# Mutating a minibinder against an HPt domain-containing protein

Target, an HPt domain-containing protein: MNIRECYDTIGADFEDVLGRLGSESLIQRFALKFIDDGSYNELTEALAEKNAEKAFRAAHTLKGICLNLGLKNLYTVSSDLTEKLRGRELDGYEALYEKVSEQYKITVNALKSVE

Starting binder: SNLFEFYLLLVQFMDIRGDKSLTAKERFRKRAKLGRALAKVMRALERKVAEARAAGDFEEAAGLQAHLDAAEDLLTDVEFANGEDRDDDQ

A model of the two together, with the target as the first chain:
């Protein structure tokens, strides 16, 4: 699967990133770096430790990376969780985190299938 | 271009986070250098926004402003990561 097909599969905004970077090969190079990004794991660990400050920072970072790479669906759910955590209150985070976890798995699995 | 340099800095940020061979002090130093490079990109974008607005190119100015906002967000994340590395994990 090429990177354009990958973006289409996960509902990501390929044309937006293409307009910014100008090259499909650059999009692929930068997007594949996301597979090894630690923000999701840090978010997960921070929530398990009930560390709201670290959880907010990790969610904010994940959201920012997704926005810049055009990973629209993961960006949207990460943004929702970031806004929940901005007040550093954990009550009710689980439903928002589940959406992030689902989209993270979908996104990373699709990126791993790019040749 | 300023956009390409921004994306190189984004990738460096992700690489630093993912490199388990680095100590906390090494990550802090690399991110501080990254933050300075990012601040330079931001200043260049600020000048371009101002030039576009002065020329009446408001659509171009809006696009440049969006890139400046993205760079500001990334700088915030660099600062978050450095704050964590300076935290005493006692």
């Amino acid at each position: 699967m090429n990177i354009r097909e990958c973006y289409d599969t996960i509902g990501a905004d390929f044309e937006d990133v293409l307009g910014r970077l100008g090259s499909e090969s650059l999009i692929q190079r930068f997007a594949l770096k996301f597979i090894d990004d630690g923000s999701y794991n840090e978010l997960t660990e921070a929530l398990a430790e009930k560390n709201a400050e670290k959880a907010f920072r990790a969610a904010h970072t994940l959201k920012g990376i997704c926005l810049n790479l055009g990973l629209k669906n993961l960006y949207t759910v990460s943004s929702d969780l970031t806004e929940k955590l901005r007040g550093r209150e954990l009550d009710g985070y689980e439903a928002l985190y589940e959406k992030v976890s689902e989209q993270y798995k979908i996104t990373v699995n699709a990126l791993k299938s790019v040749e | 271009s300023n956009l390409f340099e921004f994306y190189l800095l984004l990738v460096q940020f992700m690489d630093i986070r993912g490199d388990k061979s680095l100590t906390a002090k090494e990550r802090f130093r690399k991110r501080a250098k990254l933050g300075r490079a990012l601040a330079k990109v931001m200043r260049a974008l600020e000048r371009k926004v101002a030039e576009a607005r002065a020329a009446g190119d408001f659509e171009e100015a809006a696009g440049l402003q969006a890139h400046l906002d993205a760079a500001e967000d990334l700088l915030t994340d660099v600062e978050f990561a450095n704050g964590e590395d300076r935290d005493d994990d006692q």

All structures and binding effects here are inferred by computation, not measured.

## Design 1

What happens when the binder has isoleucine in place of Leu3 and tyrosine in place of Phe4?

Result: Predicted affinity increases. Both helix 1 positions keep their packing, Ile3 against target Arg20 and Tyr4 against target Leu26 and Phe30. Elsewhere, binder Glu84 gains a salt bridge to target Arg57. The contacts single out neither mutation, and both enter the baseline, the best design so far.

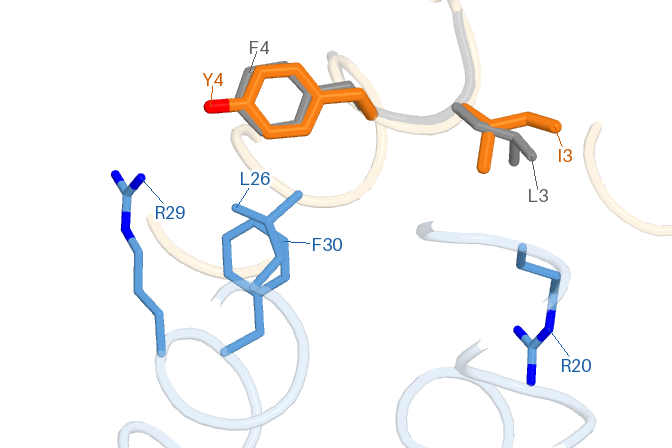
Isoleucine in place of Leu3 and tyrosine in place of Phe4, with old side chains gray, new ones orange, and target Arg20, Leu26, Arg29 and Phe30 blue. Each close-up shows one of several predicted models, with close polar atoms joined by dashes; the text counts only contacts that most of the models share.

## Design 2

How does helix 3 respond to valine in place of Ala70 and asparagine in place of Asp77?

Result: The design scores far below the baseline. Val70 packs more fully against target Asn68, while Asn77 keeps a hydrogen bond to target His60 but loses the one to Thr61. Losing that bond and the negative charge may outweigh the added packing.

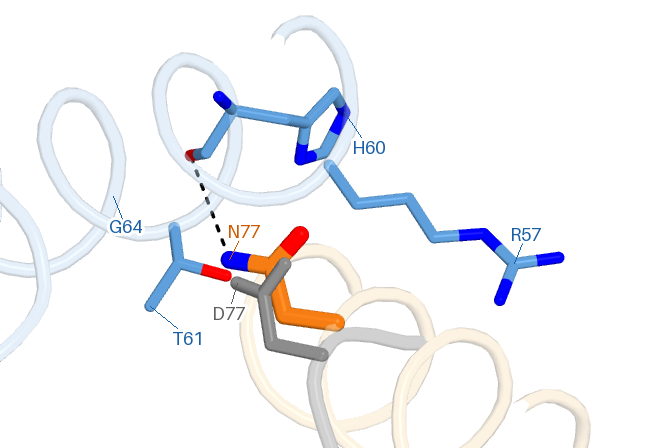
Asparagine in place of Asp77, with target Arg57, His60 and Thr61.

## Design 3

What follows from glutamate in place of Tyr7, tyrosine in place of Arg17 and alanine in place of Phe80?

Result: Predicted affinity decreases sharply, and the binder cannot be placed reliably. The mutations remove one ring from target Leu21 and Phe30, another from target Phe56, Arg57 and His60, and the charge paired with target Glu42. Any of these losses could matter.

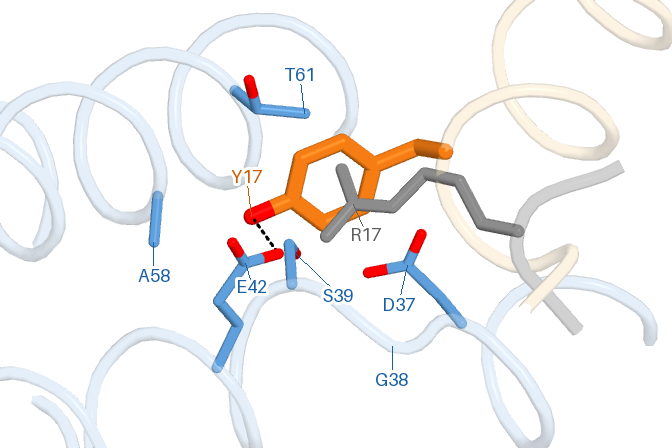
Tyrosine in place of Arg17, with target Ser39, Glu42 and Thr61.

## Design 4

What about glutamate in place of both Arg17 and Asp77, with lysine in place of Phe80?

Result: The modelled interaction gets much weaker, with no dependable bound structure. In the baseline, position 17 faces target Glu42 and position 80 faces target Arg57, so repulsion between like charges at both sites is plausible.

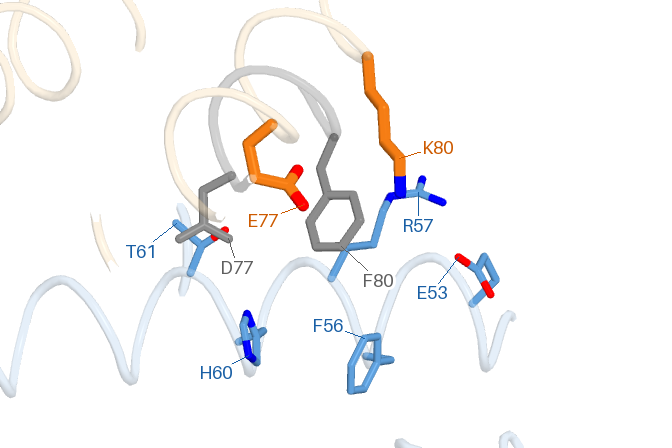
Glutamate in place of Asp77 and lysine in place of Phe80, with target Arg57, His60 and Thr61.

## Design 5

How does the binder fare with glutamine in place of Leu8, tryptophan in place of His67 and leucine in place of Asp73?

Result: Predicted affinity is lower. Trp67 still rests against target Arg20, but Gln8 only grazes target Phe30, and Leu73 cannot make aspartate's hydrogen bond to target His60. These losses may outweigh the new packing by binder Leu10 and Met14.

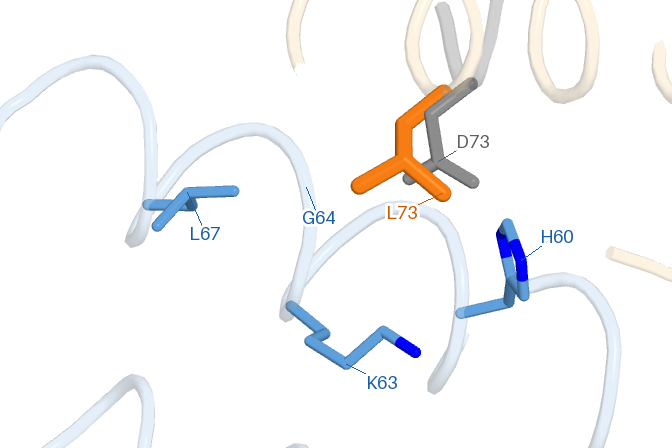
Leucine in place of Asp73, with target His60 and Leu67.

## Design 6

What is the effect of methionine in place of Leu8, tryptophan in place of Arg17 and leucine in place of Phe80?

Result: This combination scores below the baseline. Met8 adds contact with target Arg29, but Trp17 offers target Glu42 a hydrogen bond instead of a salt bridge. Leu80 keeps target Arg57 while losing Phe56 and His60, and binder Glu84 loses its salt bridge. Reduced charge pairing and aromatic packing may both contribute.

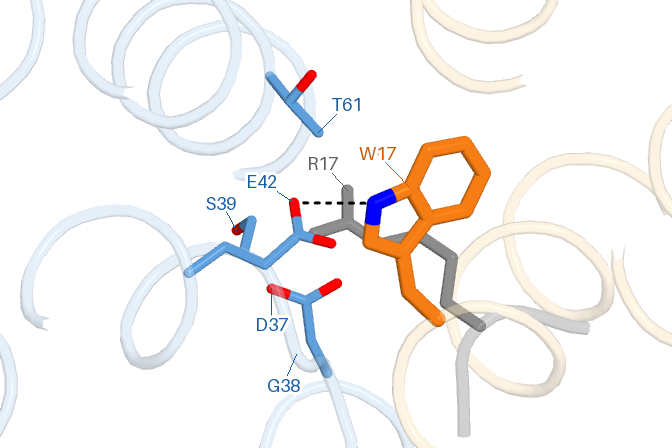
Tryptophan in place of Arg17, with target Gly38 and Glu42.

## Design 7

What happens with leucine in place of both Met14 and Asp73, plus isoleucine in place of Arg17?

Result: Predicted affinity is far lower, and the binder's position is uncertain. The new nonpolar side chains cannot reproduce the polar bonds to target Ser39, Glu42 and His60. Branched leucine may also fit less well than flexible methionine among target Lys33, Asp37 and Ile65.

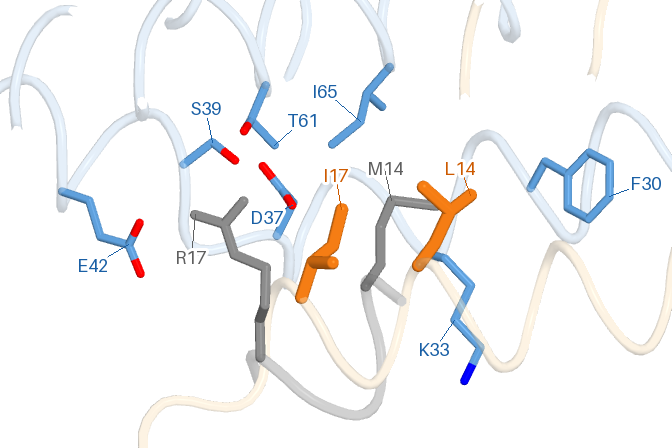
Isoleucine in place of Arg17 and leucine in place of Met14, with target Lys33, Glu42 and Ile65.

## Design 8

What does glutamate in place of both Leu8 and Asp73 do, alongside isoleucine in place of Val11?

Result: Predicted affinity is about unchanged, so the baseline stays. Glu8 trades packing against target Phe30 for a salt bridge to Arg29, perhaps an even exchange. Ile11 retains target Phe30 and Lys33, and Glu73 preserves the hydrogen bond to target His60.

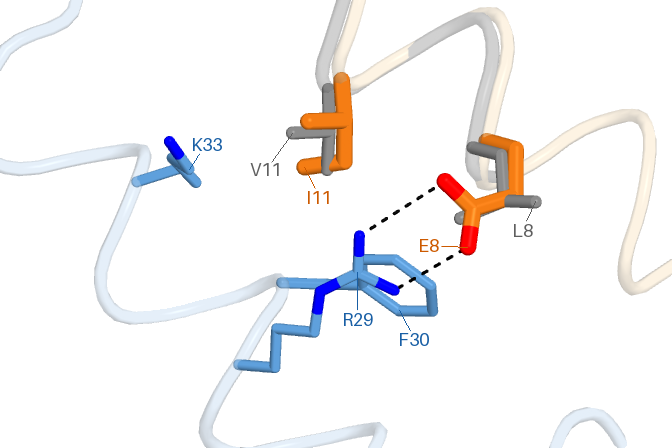
Isoleucine in place of Val11 and glutamate in place of Leu8, with target Arg29, Phe30 and Lys33.

## Design 9

How does a design with methionine in place of Phe6, valine in place of Leu10 and phenylalanine in place of Asp77 compare?

Result: It scores far below the baseline and yields no trustworthy complex. Phe6 had leaned on target Asn68, while Leu10 made only glancing contact. Phenylalanine cannot supply Asp77's hydrogen bonds to target His60 and Thr61, which is probably part of the cost.

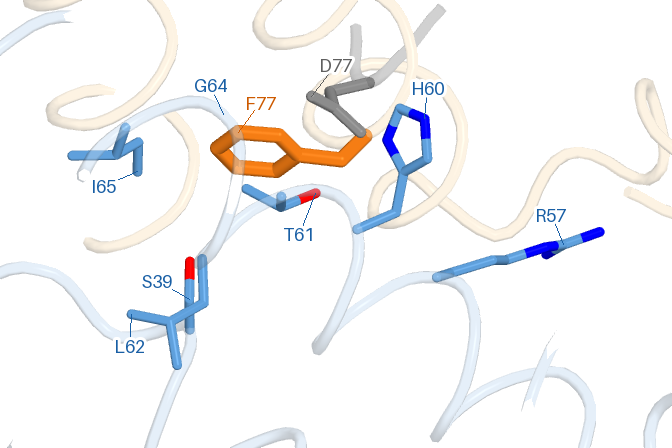
Phenylalanine in place of Asp77, overlaid on the baseline pose with target His60 and Thr61.

## Design 10

What follows from tyrosine in place of Asp73, aspartate in place of Thr76 and tryptophan in place of Phe80?

Result: The modelled interaction gets stronger. Tyr73 lays its ring against target His60 and Gly64 and hydrogen-bonds to the His60 backbone. Binder Asp76 and Asp77 both gain salt bridges to target Arg57. Trp80 leaves target Phe56 and His60, packing against Lys54 and Arg57 and donating a hydrogen bond to Glu53. Broader packing and complementary charge may share the credit, and all three helix 3 mutations join the baseline.

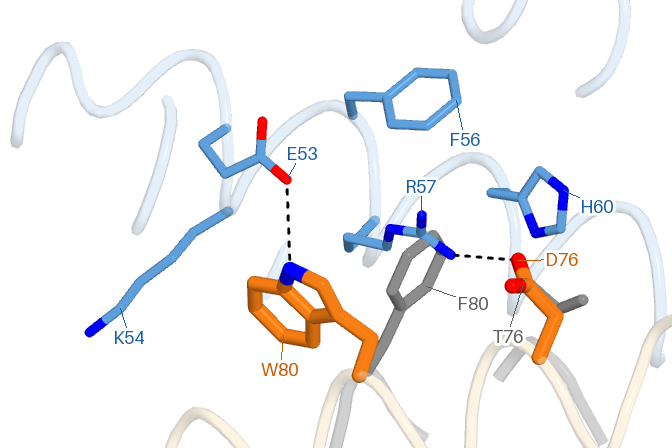
Tryptophan in place of Phe80 and aspartate in place of Thr76, with target Glu53, Lys54 and Arg57.

## Design 11

How does helix 1 respond to aspartate in place of Tyr4, valine in place of Phe13 and tyrosine in place of Met14?

Result: Predicted affinity decreases greatly, and no reliable arrangement emerges. Tyr4 had covered target Leu26 and Phe30, and Phe13 had covered target Thr61. Shrinking both may leave gaps, while a rigid ring at position 14 may crowd target Lys33 and Ile65.

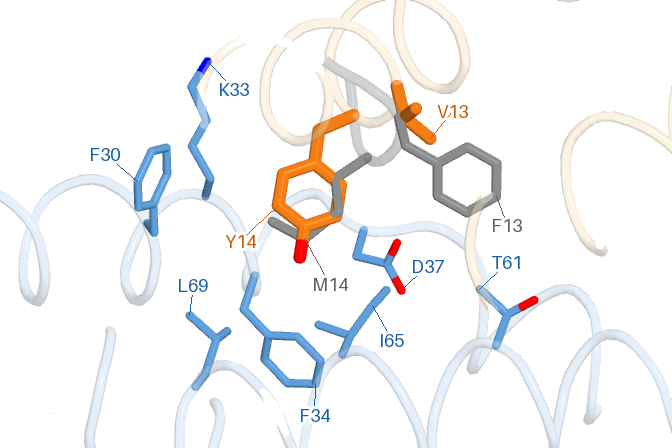
Tyrosine in place of Met14 and valine in place of Phe13, with target Lys33, Thr61 and Ile65.

## Design 12

What about phenylalanine in place of Tyr7, lysine in place of Arg17 and glutamate in place of Ala66?

Result: The design scores roughly level with the baseline and is not kept. Phe7 loses the hydroxyl's bond to the backbone of target Asn68 but preserves the ring's packing. Lys17 keeps the salt bridge to target Glu42, though not the one to Asp37. Glu66 makes no lasting target contact.

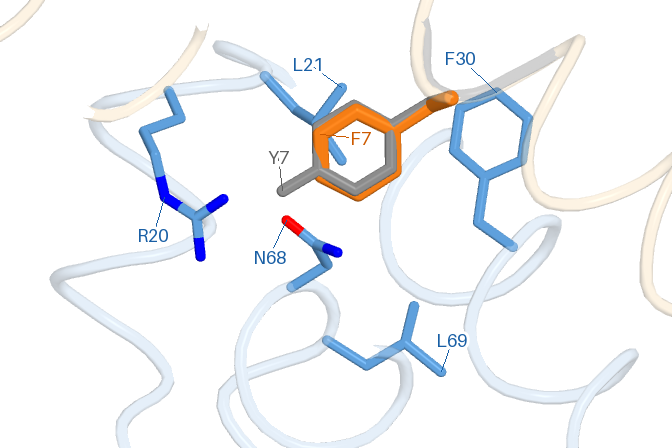
Phenylalanine in place of Tyr7, with target Leu21, Phe30 and Asn68.

## Design 13

What if phenylalanine in place of Tyr7 comes with histidine in place of Leu64?

Result: Predicted affinity is much lower. Phe7 keeps target Leu21 and Phe30 but loses Asn68. Binder position 64 has no steady target contact before or after, so the contacts explain little. Since Phe7 is tolerated in design 12, histidine may be disturbing the binder's own packing.

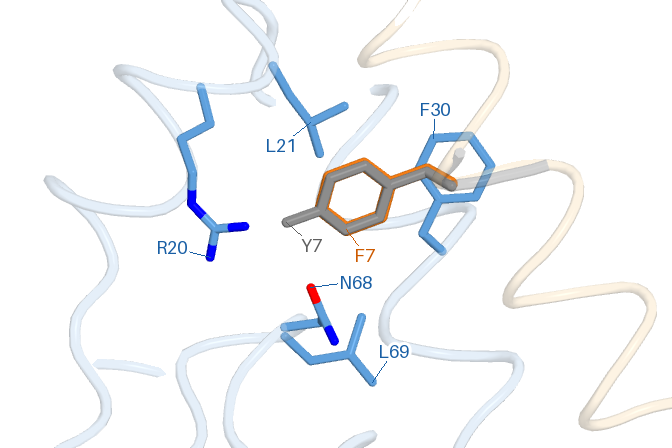
Phenylalanine in place of Tyr7, with target Leu21, Phe30 and Asn68.

## Design 14

What is the effect of valine in place of Phe6 and phenylalanine in place of Tyr73?

Result: The modelled interaction gets far weaker. The smaller Val6 hardly reaches target Asn68, and Phe73 still packs but lacks the hydroxyl that bonded to the backbone of target His60. Binder Tyr4 and Leu8 also lose target Phe30, suggesting that helix 1 shifts. Either mutation could be responsible.

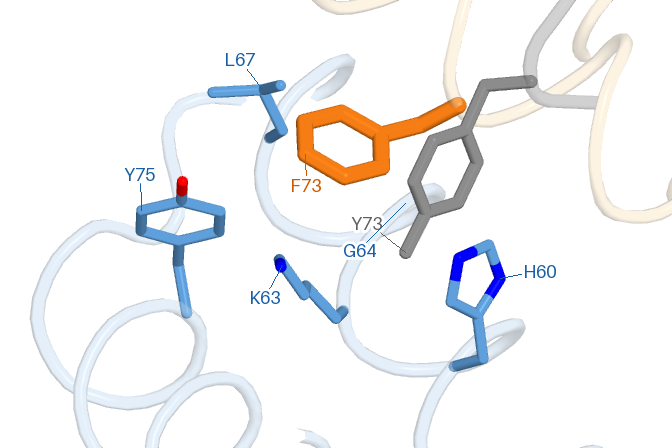
Phenylalanine in place of Tyr73, with target His60, Lys63 and Gly64.

## Design 15

How does the binder fare with tryptophan in place of His67 and asparagine in place of Asp77?

Result: It scores far below the baseline, and its placement is unresolved. His67 had rested against target Arg20, while Asp77 had bonded to target Arg57, His60 and Thr61. Neutral asparagine cannot keep the Arg57 salt bridge. Together with design 2, this suggests the carboxylate matters, though neither design isolates it.

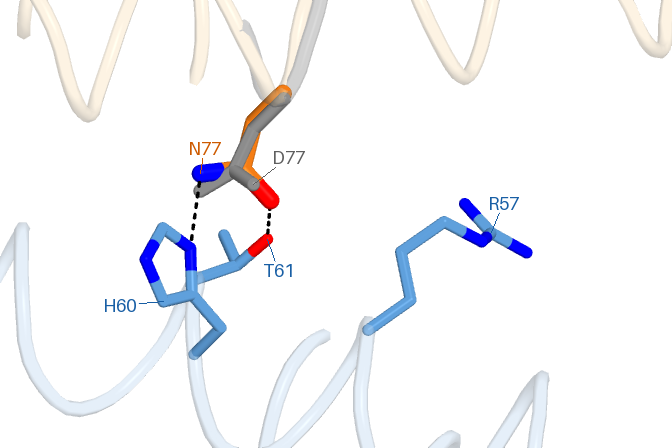
Asparagine in place of Asp77, with target Arg57, His60 and Thr61.

## Design 16

What happens with phenylalanine in place of Tyr7, lysine in place of Arg17 and serine in place of Asp85?

Result: Predicted affinity is higher, and all three mutations enter the baseline. Phe7 retains the packing against target Leu21, Phe30 and Asn68. Lys17 lies against target Gly38 and Ser39, keeping the salt bridge to Glu42. Design 12 shares these two mutations, so the difference points to gaining Ser85 or retaining Ala66. Neither binder position steadily touches the target, leaving the gain unexplained by contacts.

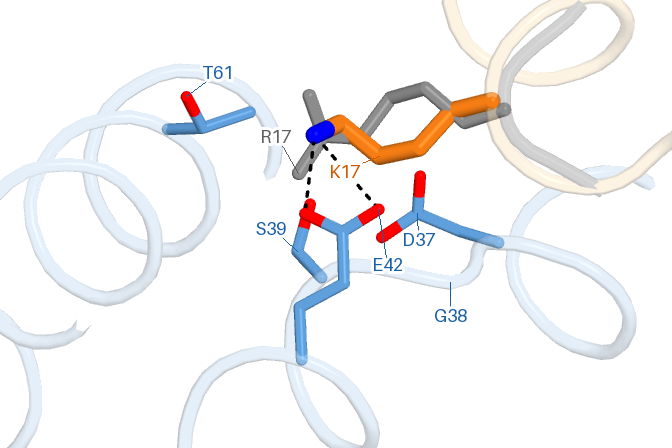
Lysine in place of Arg17, with target Gly38, Ser39 and Glu42.

## Design 17

What follows from glutamate in place of Tyr73, histidine in place of Asp77 and arginine in place of Gln90?

Result: Predicted affinity decreases steeply, without a credible bound structure. Tyr73 and Asp77 had both hydrogen-bonded to target His60, so replacing them may undo that anchor. Gln90 had bonded to target Arg86 through its backbone, and arginine there might add repulsion.

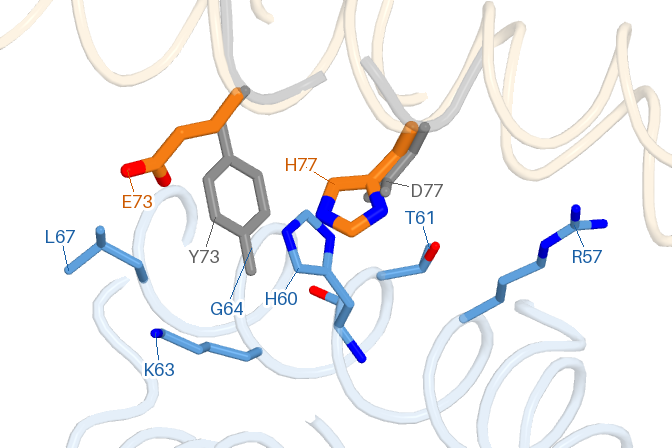
Glutamate in place of Tyr73 and histidine in place of Asp77, overlaid on the baseline pose with target His60, Thr61 and Gly64.

## Design 18

What about asparagine in place of both Asp15 and Gln90, with proline in place of Asp77?

Result: The modelled interaction gets much weaker, and the new contacts cannot be assigned. Asn15 lacks the charge that paired with target Lys33. Proline cannot make aspartate's bonds to target His60 and Thr61 and may distort helix 3. The role of binder Asn90 is unclear.

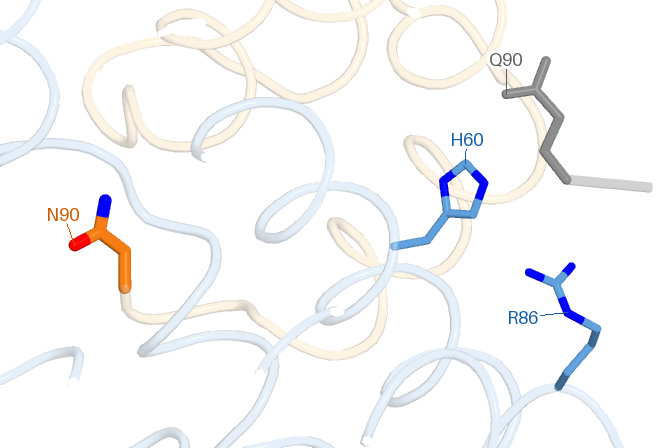
Asparagine in place of Gln90, overlaid on the baseline pose with target His60 and Arg86.

## What this target wants from a binder

Design 16 is the overall best, with predicted affinity far higher than at the start. It combines the mutations of designs 1, 10 and 16.

Final binder: SNIYEFFLLLVQFMDIKGDKSLTAKERFRKRAKLGRALAKVMRALERKVAEARAAGDFEEAAGLQAHLDAAEYLLDDVEWANGESRDDDQ

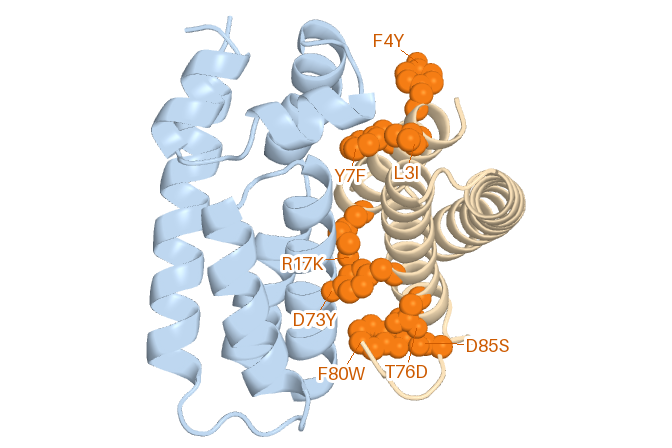
The final complex, with the target pale blue, the binder pale orange and side chains that differ from the start as orange spheres.

On binder helix 1, the predictions favor aromatic rings at positions 4 and 7 over the target's hydrophobic Leu21, Leu26 and Phe30. Binder Phe6, Val11, Phe13 and Met14 extend the packing, and Asp15 pairs with target Lys33. Position 17 does best with a positive side chain, lysine or arginine, facing target Glu42.

On helix 3, they favor Tyr73 for both packing and hydrogen bonding at target His60, Asp77 for bonds to target His60 and Thr61, and a large aromatic at position 80 against target Arg57. Binder Asp76 belongs to a favorable combination, but its salt bridge is absent from the final model.

The predictions disfavor replacing binder Asp77, removing the positive charge at position 17, and shrinking the interface rings. Every design with such a change scores below its baseline, although the mutations come in groups and each one's share remains an inference.